How can a binder grip a surface where acidic and basic side chains crowd around a few flat rings? Each charge it covers needs a partner to replace the water lost, while the rings call for close nonpolar contact. That was the problem posed by this site on a farnesol dehydrogenase-like protein from Schistocerca, and the binder was a nanobody. All structures and binding outcomes here were computed, and none was measured.

Target: MDRWRGRVAVVTGASAGIGAAVVRALLRHGVTVVGMARRPDRVQELAKDAGGGRLHALKGDVSQEGDVVAAFQWVRQHLGAVHILVNNAGIYSEASLTEATEEDMRRVVEVNLLGLSLCTREAVRLMLDHGVHDGHIVHIGSALAQRLPETSEGALSVATKHGVRCLAEGLRRDLAGRGARTRVTVISPGLVLTDVFHDFKVLTREAVLSRPHLRPEDVADALLYALSTPPHVQVNELVVEAVAQGSQPQTQL

Starting nanobody: QVQLQESGGGLVQAGGSLRLSCAASGSIYRIYTMGWYRQAPGKQRELVAAIDDDGDIDYANSVKGRFTISRDNAANTVYLQMNSLKPEDTAVYYCNVFALTTDGESDYYWGQGTQVTVSS

Predicted structure:
Amino acid sequence: MDRWRGRVAVVTGASAGIGAAVVRALLRHGVTVVGMARRPDRVQELAKDAGGGRLHALKGDVSQEGDVVAAFQWVRQHLGAVHILVNNAGIYSEASLTEATEEDMRRVVEVNLLGLSLCTREAVRLMLDHGVHDGHIVHIGSALAQRLPETSEGALSVATKHGVRCLAEGLRRDLAGRGARTRVTVISPGLVLTDVFHDFKVLTREAVLSRPHLRPEDVADALLYALSTPPHVQVNELVVEAVAQGSQPQTQL
Amino acid sequence: QVQLQESGGGLVQAGGSLRLSCAASGSIYRIYTMGWYRQAPGKQRELVAAIDDDGDIDYANSVKGRFTISRDNAANTVYLQMNSLKPEDTAVYYCNVFALTTDGESDYYWGQGTQVTVSS
Repeated sequence: MDRWRGRVAVVTGASAGIGAAVVRALLRHGVTVVGMARRPDRVQELAKDAGGGRLHALKGDVSQEGDVVAAFQWVRQHLGAVHILVNNAGIYSEASLTEATEEDMRRVVEVNLLGLSLCTREAVRLMLDHGVHDGHIVHIGSALAQRLPETSEGALSVATKHGVRCLAEGLRRDLAGRGARTRVTVISPGLVLTDVFHDFKVLTREAVLSRPHLRPEDVADALLYALSTPPHVQVNELVVEAVAQGSQPQTQL
Repeated sequence: QVQLQESGGGLVQAGGSLRLSCAASGSIYRIYTMGWYRQAPGKQRELVAAIDDDGDIDYANSVKGRFTISRDNAANTVYLQMNSLKPEDTAVYYCNVFALTTDGESDYYWGQGTQVTVSS
């Protein structure tokens, strides 16, 4: 992690769960972190544990190109370059494909695929414009993207997480073709205990607590491992699950 | 960095109205949220109303339908229209903003407070 001290990271979905744990972990290692979320007040609360790092809370919806462009323009103007991107913003809908509304379907695709693509495009543009050829782009995927769905619930959400793996490989090839050494890693967690389950009717927070599960900090530690590898080593994908989680037919982010 | 100037407090009879305003000034890049909190004697400070820069509004249940929050983004000013005031609304009212400064710092800023007293 020492080579990342004083470097600039952008973390999307930074206000809670895995995103907040990633922000805290990077701050403790002396990284300058730009936390992007719809609730920048919740991101700002993470500054209490900053250690050697610095936190900038920016409001933005990753599915809105104007918000993404404005956030990376702010980074350019105030921080110069970006060195690390963590695409953590994501949503999950439990609805089956035949029961989901068009609005839910659009939102899932717009956040998980479009938002990730827009943030990646702007981060790579900023890296190249500032001569950053040794950056690191991390996508937060899902262990559910390692197999086809086992139930009818959440199929579109799972499909977008398969899409994230596809986008990561396309990006590795694009960066190599440009002569950049910027690395691309997918972190694919299993079931993680977060507040996202408060509104779930099937996989409630109580149900998650009764099952093998990860904490957000366990995912952040996997990310720190991938960042800590020597510059010539690319961790393409890291699937991280709780011990004995494989007894559960479906897991969520 | 960011200064808040409140106005509009005072003494009013039950059933009456007051309008609070709060102007923010200083090294402001963007104000994300503006709002009002209140503190009655011996009570904890509580949210009354908040409005973000997208126009999303949150009201305390005790003031819904009686109070209206609005903001003027060009003037960096938040307003609280308080109608049908009750003695229970008696408190010090504090303006609050969450803002990104030109130095890149995001923080909460508080006004000095303005007294609202509702007589029976």

Numbering runs sequentially along each chain, with no antibody scheme. Each mutant was compared with the parent sequence, the best design up to that point. All substitutions were in the binder, whose binding loops are CDR1, CDR2 and CDR3.

## Mutant 1

The predicted binding outlook for Y32T+L100I+T102S+S106I was negative. In CDR1, Y32 had rested against target P40, L58 and K59 and hydrogen-bonded to the backbone of A57 and K59. In CDR3, L100 had touched target W74, T102 had grazed H78, and S106 had hydrogen-bonded to Q44 and A57. The mutant had no reliable pose, and no single substitution could be blamed.

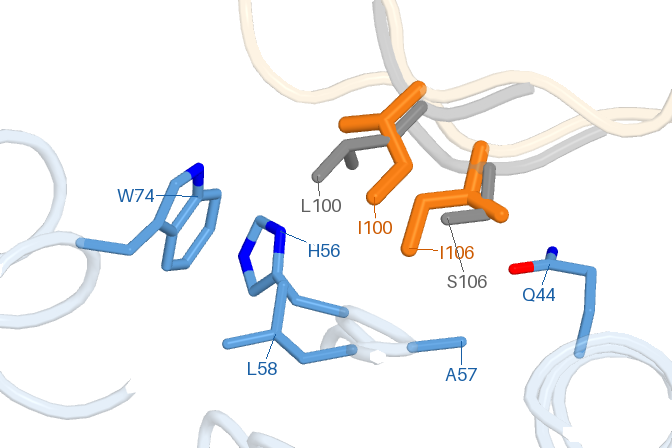
S106I and L100I are overlaid on the parent's pose near target Q44, A57 and W74, with old side chains gray, new ones orange and target residues blue. Dashes in these pictures mark polar contacts in a single prediction; only those that persist from model to model count as bonds in the text.

## Mutant 2

F98K brought a loss of predicted affinity. This CDR3 ring had lain against target P40, D41 and Q44. Lysine might have paired with D41, but no dependable pose emerged, suggesting that the ring's flat, nonpolar face mattered more.

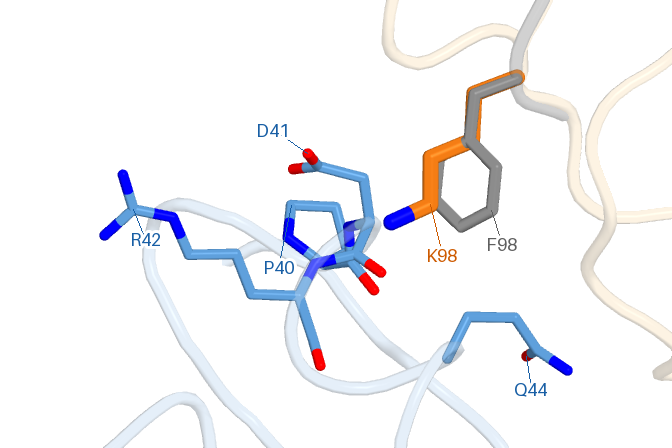
F98K is overlaid on the parent's pose beside target P40, D41 and Q44.

## Mutant 3

Predicted affinity for D52N went down. In CDR2, D52 had formed a salt bridge with target K59. Asparagine has nearly the same shape but no charge, so the loss of a credible pose pointed to the charge as important.

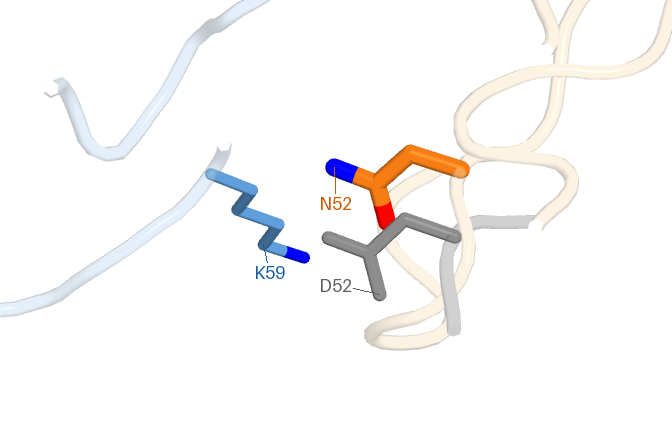
D52N is shown with target K59.

## Mutant 4

With S106Q in the binder, modelled affinity fell. This CDR3 serine had nestled against target Q44, hydrogen-bonding to it through its own backbone and also bonding to the backbone of A57. Glutamine, like isoleucine earlier, left the pose uncertain, perhaps because the space suited only a small side chain.

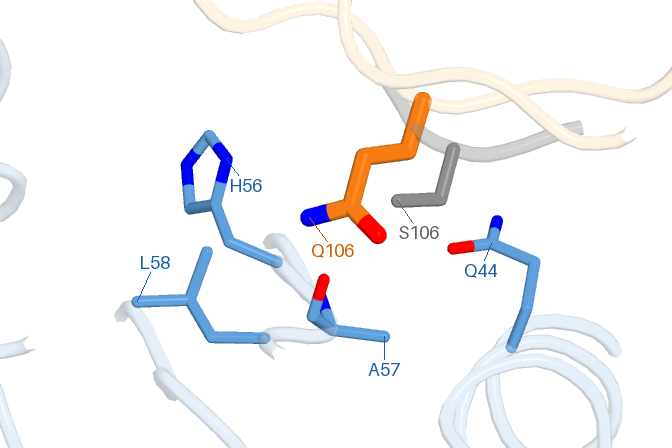
S106Q is shown with target Q44, H56, A57 and L58.

## Mutant 5

I read F98W as a predicted loss for binding. Tryptophan kept an aromatic ring for target P40, D41 and Q44, yet the binder could not be placed reliably. Together with F98K, this suggested that the spot favored a nonpolar ring of phenylalanine's size.

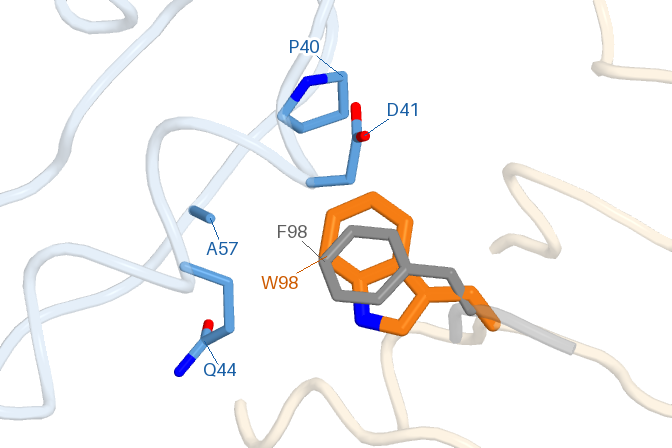
F98W is shown with target P40, D41, Q44 and A57.

## Mutant 6

For Y29V, the computed outlook was unfavorable. In CDR1, Y29 had leaned on target W74, and the mutant found no settled pose. Valine is hydrophobic but was probably too short to replace that contact in the starting arrangement.

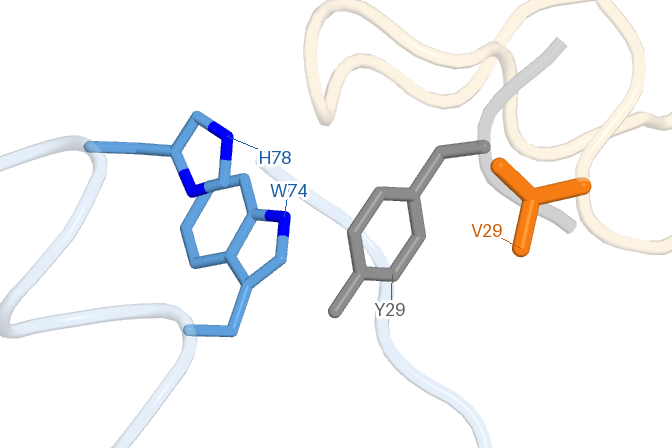
Y29V is shown with target W74 and H78.

## Mutant 7

Y32H+D52N+D53Y+D54S lowered predicted affinity. It removed the CDR2 aspartates that had paired with target K59, along with the tyrosine lying against that lysine, and no trustworthy pose remained. D52N had been unfavorable alone, so the other substitutions could not be judged.

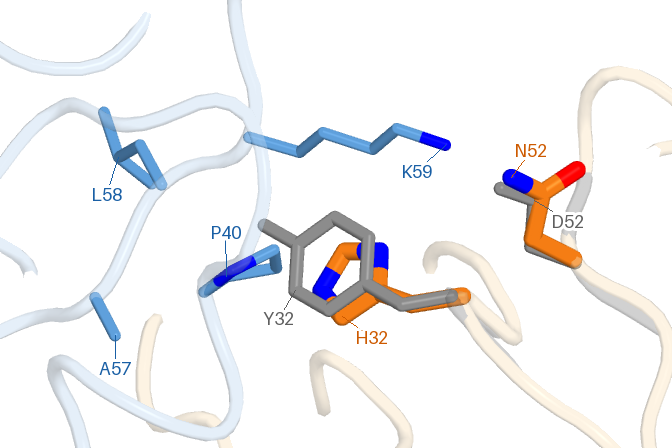
Y32H and D52N are overlaid on the parent's pose near target P40, A57, L58 and K59.

## Mutant 8

Predicted affinity for G104N dropped. The backbone of this CDR3 glycine had hydrogen-bonded to target H56, and with asparagine the pose became doubtful. Glycine allows tight turns and close approaches, either of which a side chain might have hindered.

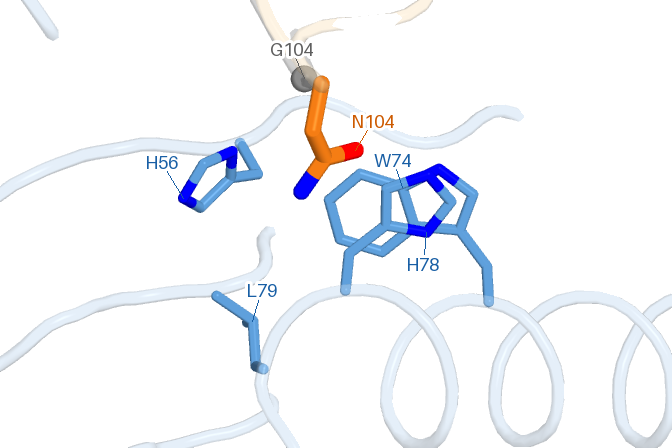
G104N is overlaid on the parent's pose near target H56, W74, H78 and L79.

## Mutant 9

Putting Y29S into the binder weakened modelled binding. Like valine, serine gave up the ring that had met target W74 and yielded no convincing pose. Short side chains, polar or not, seemed unable to support the starting arrangement.

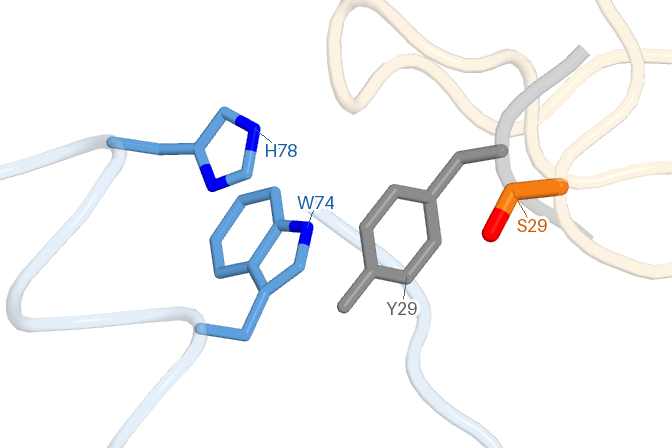
Y29S is shown with target W74 and H78.

## Mutant 10

I took Y29K+Y32Q+D52E+D53T as a predicted setback. The CDR1 rings that had met target W74, P40 and K59 were gone, and of the CDR2 acids pairing with K59, D52 was lengthened and D53 neutralized. With no reliable pose, their effects could not be separated.

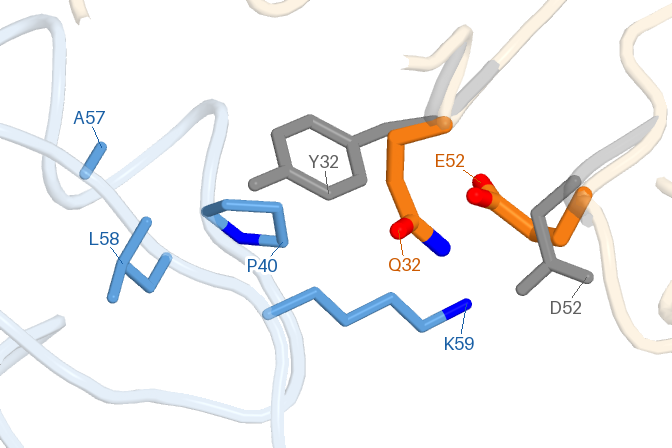
Y32Q and D52E are overlaid on the parent's pose near target P40, A57, L58 and K59.

## Mutant 11

The predicted outlook for Y29Q+D58E+T102P+Y108L was positive, and it became the parent sequence. In CDR2, D58 had lacked a steady partner, whereas the longer E58 formed salt bridges with target R39 and R42. In CDR3, Y108 had only brushed target D41 and E45, whereas L108 fitted against D41, Q44 and E45 on their helix. Q29 and P102 held no lasting contact.

The binder also shifted. Its T33 now touched and hydrogen-bonded to target D41, and framework Y37 hydrogen-bonded to E45. Binder Y32 lost target P40 and A57, and L100 left W74. The shift may explain why Y29 had become dispensable, though this mutant alone could not credit any one substitution.

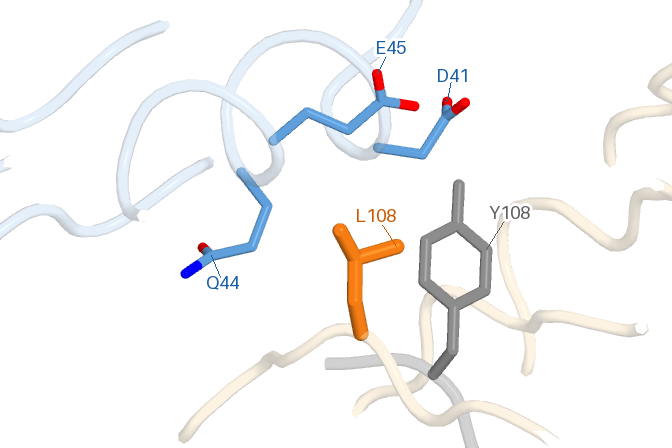
Y108L is shown with target D41, Q44 and E45.

## Mutant 12

E58Y caused a large loss of predicted affinity. It removed the salt bridges to target R39 and R42, and no dependable pose survived. Since tyrosine lacks the charge and the original aspartate had made no steady contact, the arginines appeared to need both charge and reach.

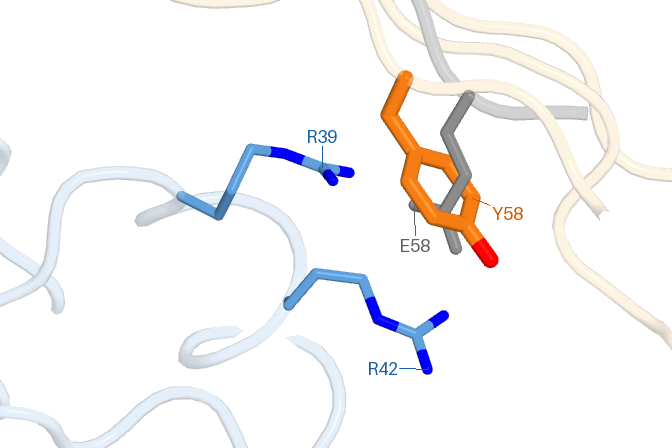
E58Y is shown with target R39 and R42.

## Mutant 13

Predicted affinity for E105Y rose sharply, and the substitution was carried forward. This CDR3 glutamate had paired with target R54 in the starting design, but in the parent sequence it merely skimmed H56, W74 and H78. Tyrosine settled against those rings, which probably suited an aromatic face much better than a carboxylate.

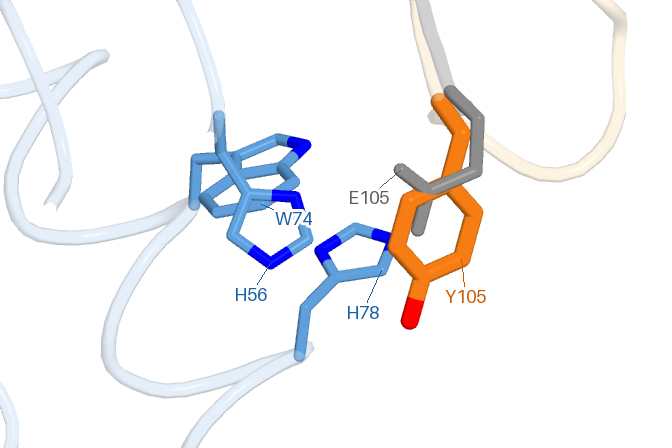
E105Y is shown with target H56, W74 and H78.

## Mutant 14

When E58D+P102D+Y105E+L108Y went into the binder, modelled affinity fell steeply, and the pose was uncertain. The mutant shortened the acid serving target R39 and R42, removed the ring against H56, W74 and H78, and replaced the leucine on the D41 helix. Undoing E105Y likely contributed, while the effect of P102D, at a position with no steady contact, was unknown.

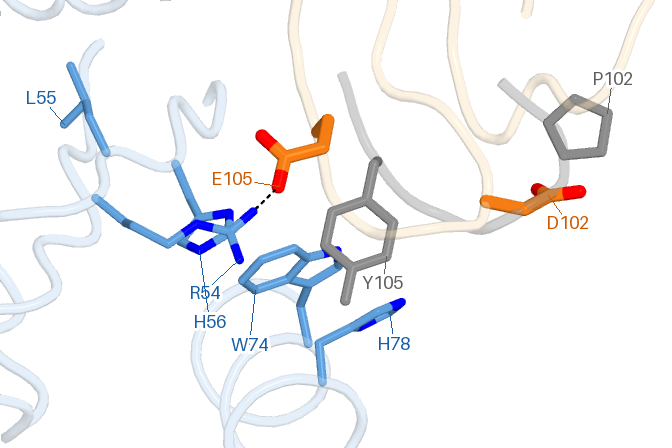
Y105E and P102D are shown with target R54, H56, W74 and H78.

## Mutant 15

I counted L100M as a predicted gain, and it joined the parent sequence. Neither leucine nor methionine at this CDR3 position touched the target consistently, so the contacts did not explain the improvement.

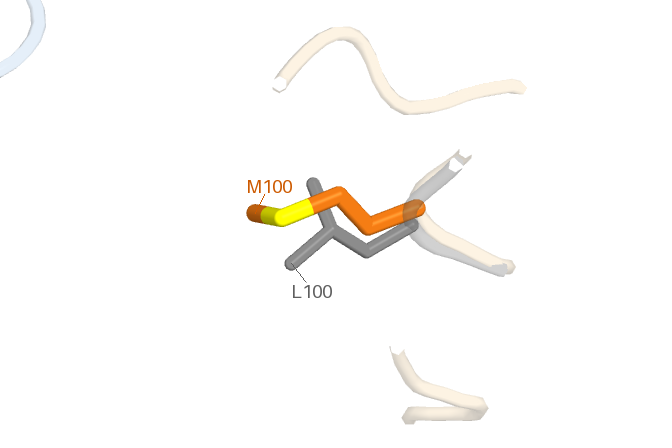
L100M is shown with no target residue close enough to draw.

## Mutant 16

For L108Y, the computed outlook was strongly negative, and leucine stayed. L108 had fitted against target D41, Q44 and E45, but tyrosine only grazed D41. The binder shifted toward its starting contacts, with Y32 on target P40, M100 on W74 and G104 bonded to H56, while T33 and Y37 lost D41 and E45. This reversal suggested that the smaller leucine let the binder sit close to the helix, and had contributed to mutant 11's gain.

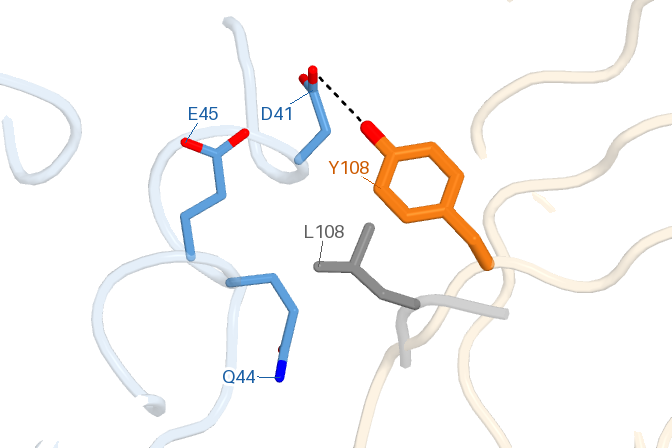
L108Y is shown with target D41, Q44 and E45.

## The design and its target

The best design was mutant 15, carrying Y29Q+D58E+L100M+T102P+E105Y+Y108L. It was predicted to bind far better than the starting nanobody, with a confidently modelled interface.

Final nanobody: QVQLQESGGGLVQAGGSLRLSCAASGSIQRIYTMGWYRQAPGKQRELVAAIDDDGDIEYANSVKGRFTISRDNAANTVYLQMNSLKPEDTAVYYCNVFAMTPDGYSDLYWGQGTQVTVSS

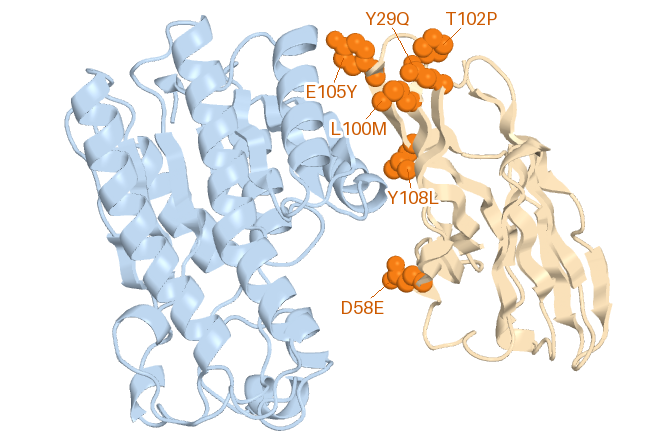
The final complex is shown with the target pale blue, the binder pale orange and the side chains that differ from the start as orange spheres.

For the target's basic residues, the predictions favored acids in CDR2: D52, D53 and D54 around target K59, D56 at R38, and the longer E58 at R39 and R42. Binder Y32 also lay against K59.

On the target's D41 helix, they favored nonpolar side chains of moderate size, F98 and L108, with hydrogen bonds from binder T33 to D41 and Y37 to E45. The target's H56, W74 and H78 were best served by the aromatic Y105, while the backbones of binder D103 and G104 bonded to H78 and W74.

The predictions argued against neutralizing binder position 52 or 58, placing an acid at 105, or putting tyrosine at 108. They also disfavored lysine or tryptophan at 98 and larger residues at 104 and 106, though those were tested only before the pose shifted.